Nanobody variants against an Mth938-like protein

A phenylalanine on a helix, with lysines and glutamates nearby, marks the site studied here. The target is an Mth938-like domain-containing protein from Planctomycetota, and the binder is a nanobody. Every structure and every effect on binding below comes from computation, not experiment.

Target sequence: MHIDSYQFGKIVIDGQSYTSDLIVLGDSVQADWWRKQGHSLTVEDLQTILKVKPSILVVGCGASGQMEVPDQTRQILKQHNIQIETFDSYKAVQKFNEFSEAGVNVAAAIHLTC

Starting nanobody: EVQLVESGGGLVQPGGSLTLSCAASGFTFSTYSLAWYRQAPGKKRELVAGINRRGRAAYMDSVKGRFTISRDNAKNSVYLQMNSLRAEDTAVYYCAADPGGRRGSIYWGQGTLVTVSS

Computed backbone of the complex, before any changes:
């Protein structure tokens, strides 16, 4: 899985465009990914991640990096042996591609806008 | 039987350097992605760097510019050159081999201790 481009509100993955938040897995995309609290990422929003159990989850916290990842969410992912790294969404795309190309079992959860 | 054996750990002062080595056997090394992980006391194991079968590398930001992962398929070995070491780099370092597919487990070495202390 390769992220071809990202701009505010739009991401292209393996040649397909998306305009809603999403989770990128090694071989698929969970499109239309919705969070219960729009600026806060809770563990309830990450059930696919808990099932798939990547080695590392890269979180794109919006174009300006303003989405919050509470300590409770970080602790629960740690309990499931999932390393979490957070960035603005531009850097998150870059890091996802770098880890994926290097053969790391990586997933991304990307907020496309603010 | 799969084996990954790390070596090269030790005690080093801040700013110092170490090279870790990992010798692999029991699988087709050239078809695996390799990685170094580390586990500090009281913490969960974390990725440090990875390298695919063609030599493309990726690093955690905390080590980028200071650490270099490399592989030698002829020697079935993966290396971690660690420069400009800091106290926070103190950990047990583990070599890992990932089949790169959706199935199968990561193979793990036993670990080598790196202590960075003045």
């Amino acid at each position: 899985m390769h992220i071809d481009s990202y701009q505010f509100g739009k991401i292209v993955i393996d040649g397909q465009s998306y305009t809603s938040d999403l989770i990128v897995l090694g071989d698929s995309v969970q499109a239309d990914w919705w969070r219960k609290q729009g600026h806060s990422l809770t563990v309830e929003d990450l059930q696919t991640i808990l099932k798939v159990k990547p080695s590392i989850l890269v979180v794109g916290c919006g174009a300006s990096g303003q989405m919050e990842v509470p300590d409770q969410t970080r602790q629960i992912l740690k309990q499931h042996n999932i390393q979490i790294e957070t960035f603005d969404s531009y850097k998150a795309v870059q890091k996802f591609n770098e880890f994926s190309e290097a053969g790391v079992n990586v997933a991304a959860a990307i907020h496309l806008t603010c | 039987e799969v084996q990954l054996v790390e070596s090269g750990g030790g005690l080093v002062q801040p700013g110092g350097s170490l090279t870790l080595s990992c010798a692999a056997s029991g699988f087709t090394f050239s078809t695996y992605s390799l990685a170094w992980y580390r586990q500090a006391p009281g913490k969960k194991r974390e990725l440090v760097a990875g390298i695919n079968r063609r030599g493309r590398a990726a690093y955690m930001d905390s080590v980028k510019g200071r650490f270099t992962i490399s592989r030698d398929n002829a020697k079935n070995s993966v290396y971690l050159q660690m420069n400009s070491l800091r106290a926070e780099d103190t950990a047990v370092y583990y070599c890992a081999a990932d089949p790169g597919g959706r199935r199968g487990s990561i193979y793990w070495g036993q670990g080598t201790l790196v202590t960075v202390s003045s």

Numbering runs sequentially along each chain, without an antibody scheme. In the starting model, the nanobody's Leu47, Ala58 and Met60 gather around target Phe99, while its Asp61 and Lys64 form salt bridges nearby. Most contact comes from the framework and CDR2, the second of three variable loops. Each design mutates the parent sequence, meaning the best nanobody so far, and is compared with it.

Problem: Binder Ala58 rests against target Glu98 and Phe99, and Ile106 in CDR3 grazes target Ser55. What do Ala58His and Ile106Ser do together?

Solution: The design ranks far worse and has no reliable binding pose. Histidine may crowd the helix, but the two mutations cannot be judged separately.

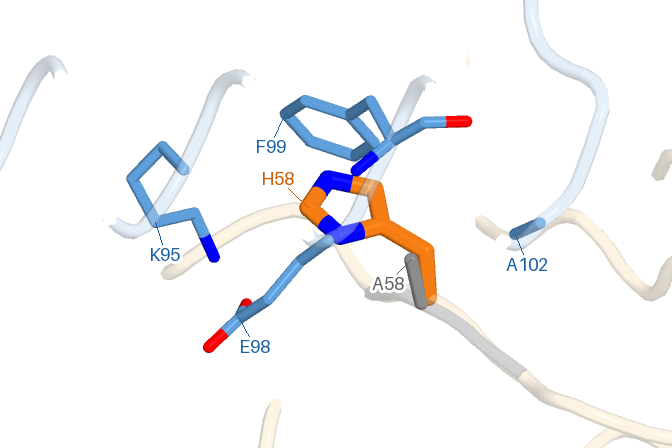
Ala58His, overlaid on the parent pose near target Lys95, Glu98 and Phe99, with the old side chain gray, the new one orange and target residues blue. Only one of the repeated predictions is pictured each time, with dashes for its possible hydrogen bonds; the text counts only contacts that most of the models share.

Problem: What happens with Ala58Met alone, at that same contact with target Glu98 and Phe99?

Solution: It is predicted to be very harmful, leaving the nanobody's placement uncertain. Methionine often suits an aromatic neighbor, so the likely trouble is its length.

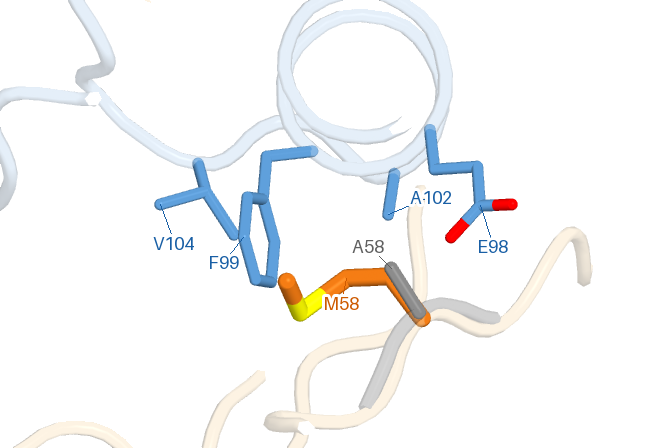
Ala58Met, overlaid on the parent pose beside target Glu98, Phe99, Ala102 and Val104.

Problem: Binder Tyr59 hydrogen-bonds through its backbone to target Lys95. How does Tyr59Val fare?

Solution: It ranks far worse, with no dependable complex. Valine has the same backbone atoms, so the contact alone does not explain this. The ring may help hold this part of CDR2 in shape.

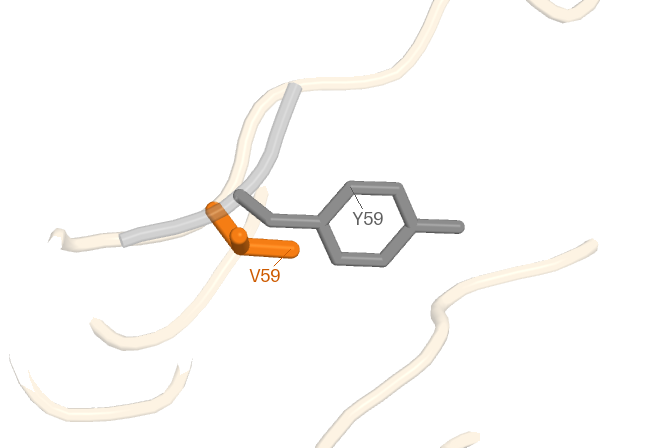
Tyr59Val, with no target residue close enough to draw.

Problem: Binder Asn52 hydrogen-bonds to the backbone of target Glu101 and lies against target Ala102, sharing a backbone-to-backbone hydrogen bond with it. What does Asn52Trp do?

Solution: The mutation is predicted to be very harmful, and no trustworthy pose emerges. Two backbones this close probably leave too little room for tryptophan.

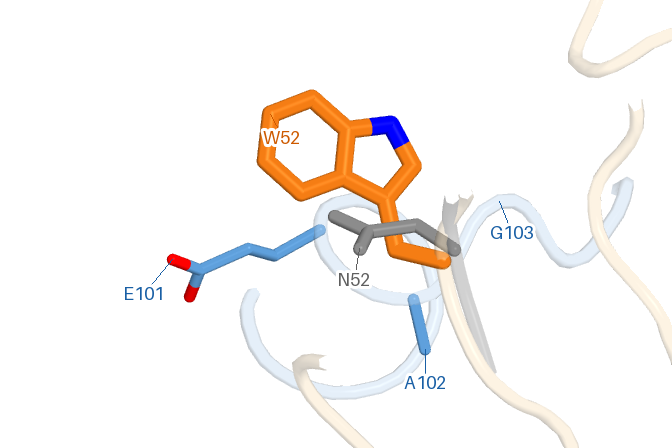
Asn52Trp, overlaid on the parent pose near target Glu101, Ala102 and Gly103.

Problem: What about Asn52Ser, replacing the same asparagine beside target Glu101 and Ala102?

Solution: This design ranks better and becomes the parent sequence. Serine loses the bond to target Glu101 but keeps both the backbone bond and the packing with target Ala102. A smaller polar side chain may let the backbones meet more comfortably.

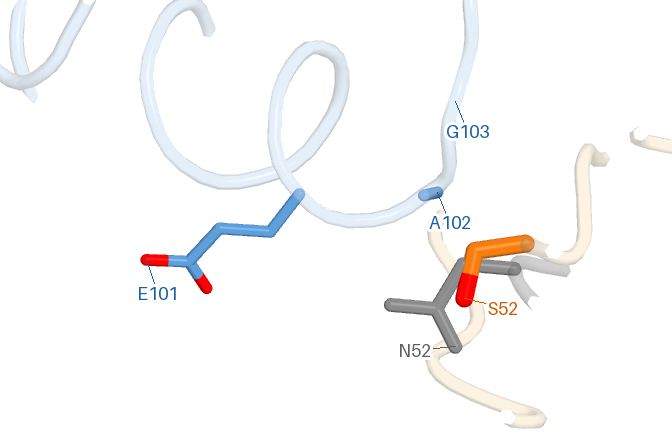
Asn52Ser beside target Glu101, Ala102 and Gly103.

Problem: Binder Gly50 brushes target Ala102 and Val104, and binder Ser52 bonds to that alanine's backbone. What follows from Gly50Asn with Ser52Gly?

Solution: The pair ranks far worse, without a credible pose. Asparagine could overfill a narrow gap, or the new glycine could loosen the loop.

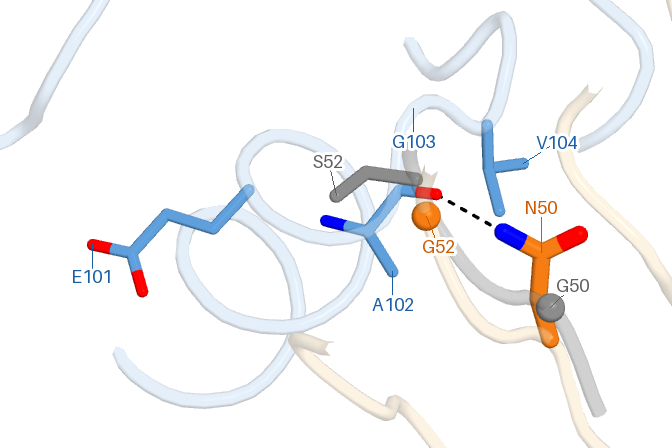
Gly50Asn and Ser52Gly near target Glu101, Ala102, Gly103 and Val104.

Problem: Binder Ser52 sits against target Ala102, backbone bonded to backbone. How does Ser52Tyr compare?

Solution: Tyrosine is predicted to be very harmful, and the binding geometry becomes uncertain. It retains a hydroxyl group, but its ring probably crowds the site as tryptophan's would.

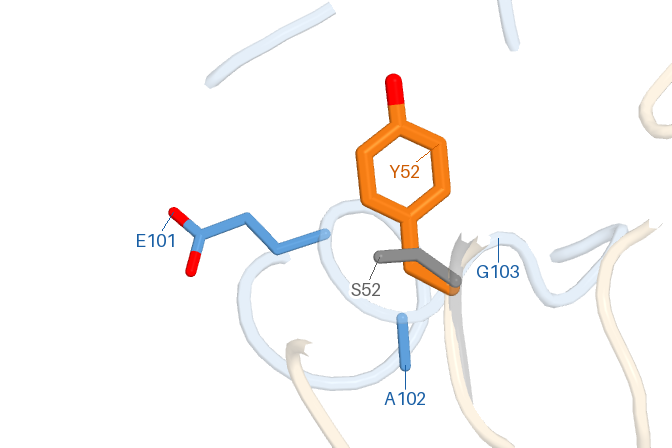
Ser52Tyr, overlaid on the parent pose near target Glu101, Ala102 and Gly103.

Problem: Binder Gly50 lightly touches target Ala102 and Val104, while binder Arg56 leans on target Glu101 and forms a salt bridge with it. What do Gly50Val and Arg56Lys do?

Solution: Together they rank far worse, and the nanobody cannot be placed reliably. Lysine preserves the charge, which casts suspicion on valine's bulk, though neither mutation is tested alone.

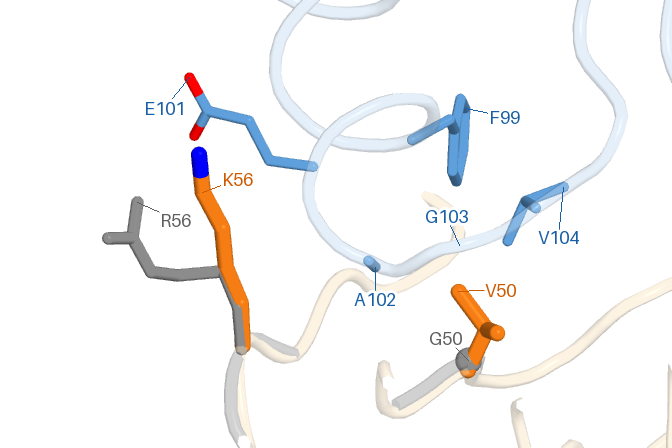
Gly50Val and Arg56Lys, overlaid on the parent pose near target Phe99, Glu101, Ala102 and Val104.

Problem: Ser52Arg puts a positive charge where the binder's serine meets target Ala102. What is the effect?

Solution: The design ranks far worse and lacks a convincing pose. Target Glu101 offers an opposite charge nearby, but arginine's size seems to outweigh any attraction.

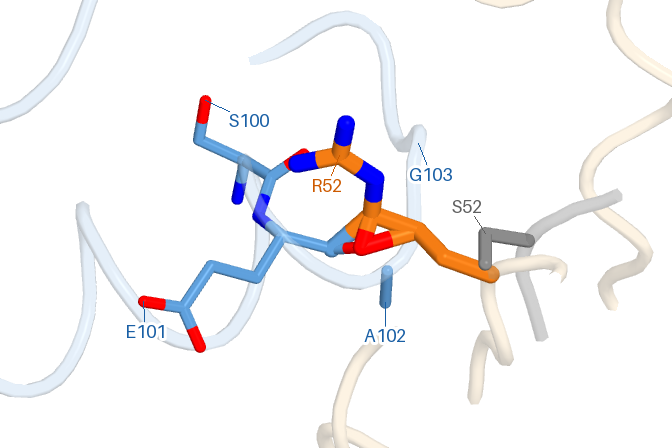
Ser52Arg near target Ser100, Glu101, Ala102 and Gly103.

Problem: In CDR1, Ser33 lies against target Gly103. How does Ser33Lys fare?

Solution: It is predicted to be harmful, although lysine keeps that contact. Elsewhere, binder Lys44 trades packing against target Lys78 for a hydrogen bond to target Asn81, and binder Glu46 and Met60 gain contact with target Gln83. Binder Leu47 loses target Phe99, suggesting that the longer side chain shifts the nanobody at the expense of hydrophobic packing.

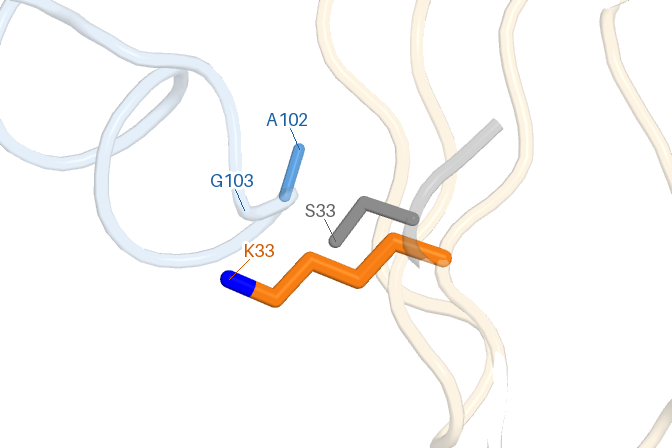
Ser33Lys beside target Ala102 and Gly103.

Problem: Binder Arg56 pairs with target Glu101, and binder Ala58 meets target Glu98 and Phe99. What comes of Arg56Tyr with Ala58Ser?

Solution: The result ranks far worse, with no well-defined complex. Removing the charge may be costly, as may pushing a hydroxyl against the target's phenylalanine.

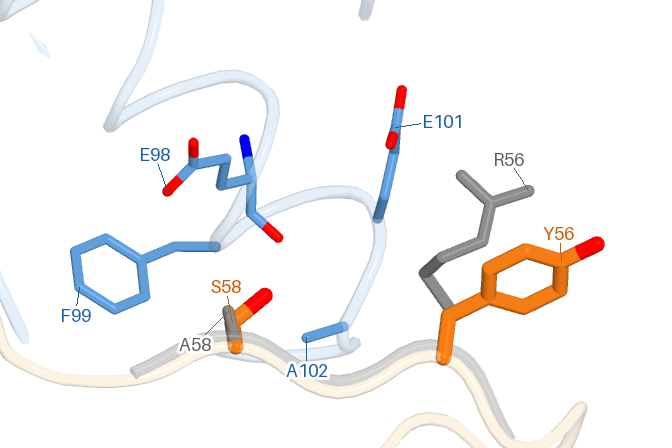
Arg56Tyr and Ala58Ser, overlaid on the parent pose near target Glu98, Phe99 and Glu101.

Problem: Gly104 and Ser105 in CDR3 have no consistent contact with the target. What do Gly104Phe and Ser105Pro change?

Solution: The design ranks worse. Neither new residue makes steady contact either, so the cause is unclear, though both restrict the shapes the loop can take.

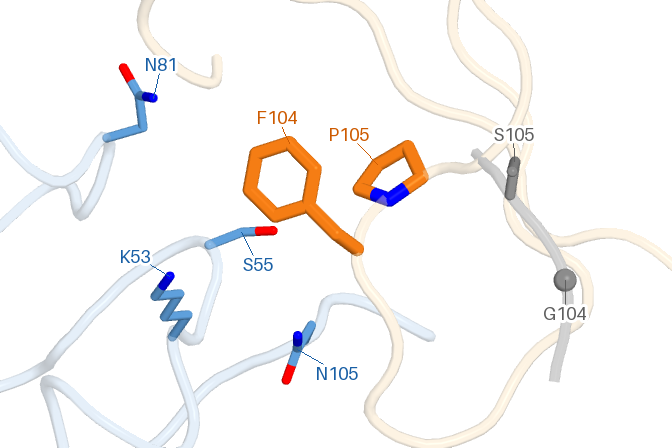
Gly104Phe and Ser105Pro near target Lys53, Ser55, Asn81 and Asn105, with the parent overlaid on the new pose.

Problem: Arg53 in CDR2 also lacks a steady partner on the target. What does Arg53Lys do?

Solution: The mutation is predicted to be helpful and joins Asn52Ser in the parent sequence. Lysine keeps the charge and finds no lasting partner, so the contacts do not explain the gain.

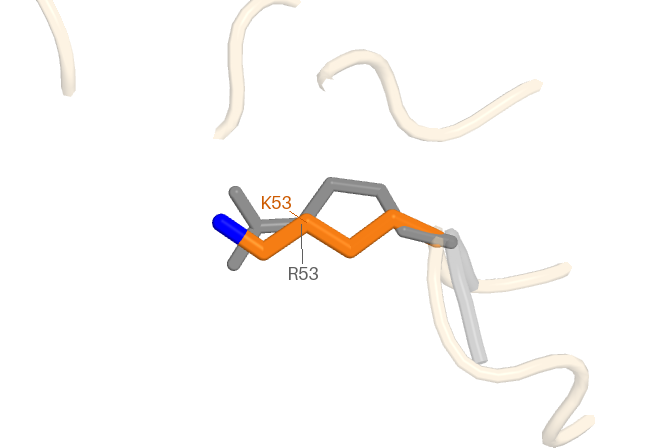
Arg53Lys, with no target residue near enough to show.

Problem: Binder Arg56 forms a salt bridge with target Glu101, and the backbone of binder Tyr59 bonds to target Lys95. How do Arg56Tyr and Tyr59Trp fare?

Solution: They rank far worse, and the pose is unreliable. The missing charge, the larger ring at position 59, or both could be responsible.

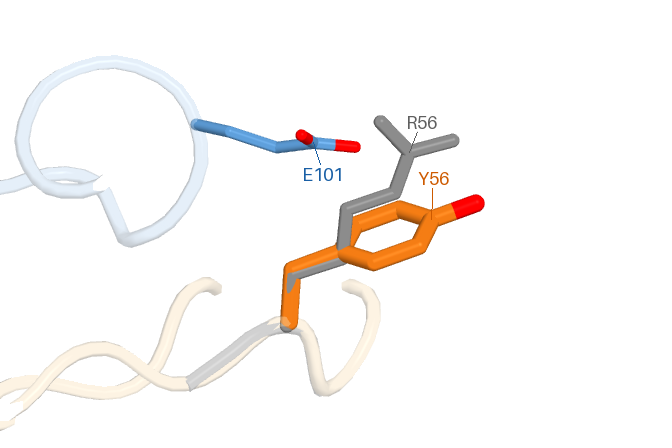
Arg56Tyr beside target Glu101.

Problem: Binder Ala58 is still nestled against target Glu98 and Phe99. What happens with Ala58Trp?

Solution: Tryptophan is predicted to be very harmful, giving no dependable pose. Taken with the methionine result, this suggests a space that holds little more than a methyl group.

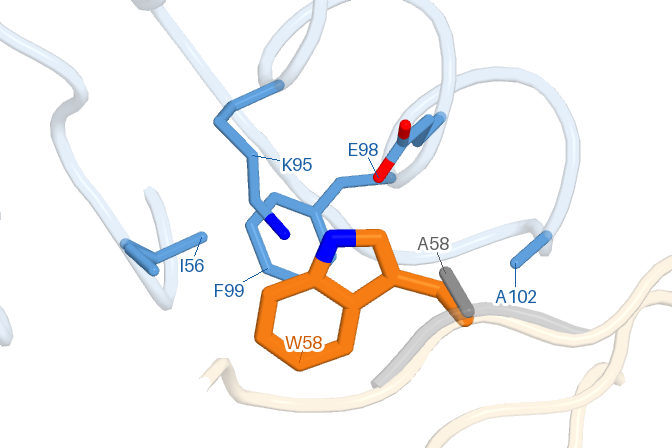
Ala58Trp, overlaid on the parent pose near target Ile56, Lys95, Glu98 and Phe99.

Problem: Neither Arg103 nor Ser105 in CDR3 touches the target consistently. What do Arg103Leu and Ser105Pro do together?

Solution: This design ranks far better, and both mutations enter the parent sequence. Leu103 grazes target Asn105, Pro105 brushes target Ser55, and binder Arg102 gains a backbone hydrogen bond to target Asn105. Such light contacts from the new residues suggest that the benefit lies in a better-seated loop. Neither mutation can take the credit alone, and the same proline appears in a design that ranks worse, paired with Gly104Phe.

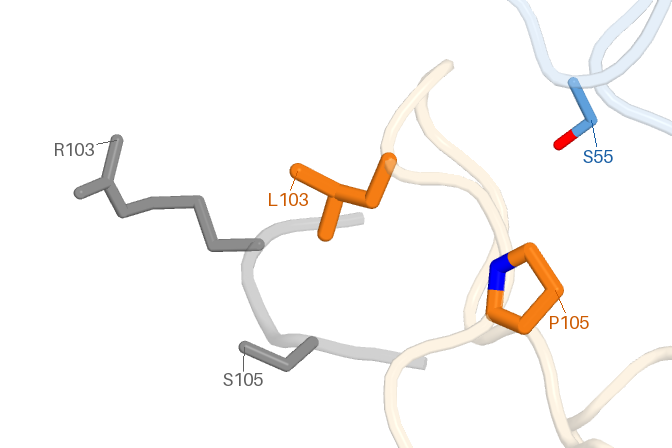
Arg103Leu and Ser105Pro near target Ser55, with the earlier parent overlaid on the new pose.

Problem: Binder Gly104 now skims target Ser55 and Asn105. How does Gly104Gln compare?

Solution: It ranks far worse. Glutamine holds no steady contact, although binder Arg56 regains packing against target Glu101. The loop may need a backbone turn that glycine makes easily, which would also fit the design containing Gly104Phe.

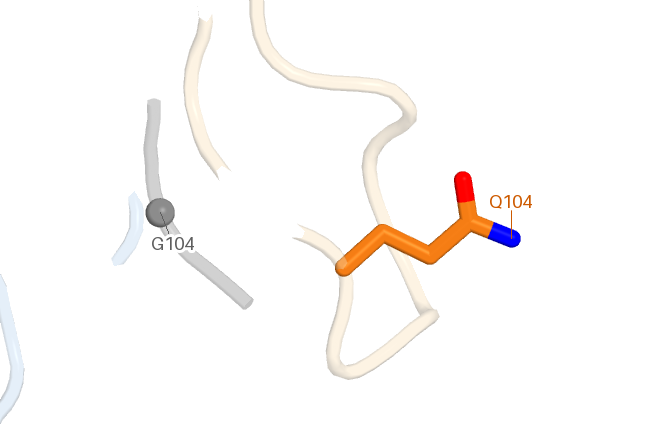
Gly104Gln, with the parent overlaid on the new pose and no target residue close enough to draw.

Problem: Binder Arg56 now only brushes target Glu101 and Ala102, and binder Leu103 lightly meets target Asn105. What follows from Arg56Ile with Leu103His?

Solution: The pair is predicted to be harmful. Ile56 rests against target Glu101, His103 still grazes target Asn105, and binder Arg102 adds a hydrogen bond to target Ser28. These contacts do not account for the decline, though losing a positive charge near the glutamate may contribute.

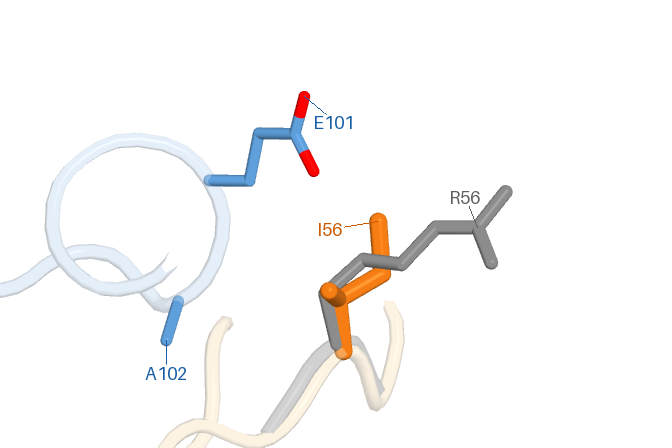
Arg56Ile beside target Glu101 and Ala102.

The best design overall carries Asn52Ser, Arg53Lys, Arg103Leu and Ser105Pro. It ranks far better than the starting nanobody, and its interface is predicted with confidence.

Final nanobody: EVQLVESGGGLVQPGGSLTLSCAASGFTFSTYSLAWYRQAPGKKRELVAGISKRGRAAYMDSVKGRFTISRDNAKNSVYLQMNSLRAEDTAVYYCAADPGGRLGPIYWGQGTLVTVSS

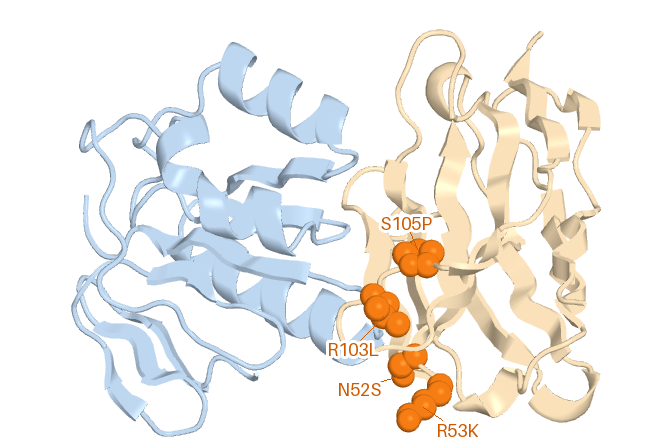
The whole final complex, with the target pale blue, the nanobody pale orange and side chains that differ from the start shown as orange spheres.

The predictions favor a binder that covers target Phe99 with hydrophobic side chains. Binder Leu47 does so while also reaching target Val104 and bonding through its backbone to target Gln83, and binder Met60 extends the patch to target Ile56 and Glu85. Complementary charges border it: binder Asp61 pairs with target Lys91 and Lys95, and binder Lys64 with target Glu98, despite lying near that positive Lys95. These framework positions are never mutated here, so their importance is inferred from the modelled contacts.

Where the nanobody meets the end of the target helix and the loop after it, the predictions favor small residues: serine at binder positions 33 and 52, alanine at 58 and, less certainly, glycine at 50. Nearby in CDR2 they favor Tyr59 and Lys53, and Arg56 is the cautious choice, since it changes only alongside other mutations. In CDR3 they favor Leu103 and Pro105 together around a retained Gly104, with binder Arg102 forming a salt bridge to target Asp27 and a backbone bond to target Asn105. The main things to avoid are long or aromatic side chains at binder positions 52 and 58, valine in place of Tyr59, and the loss of Gly104.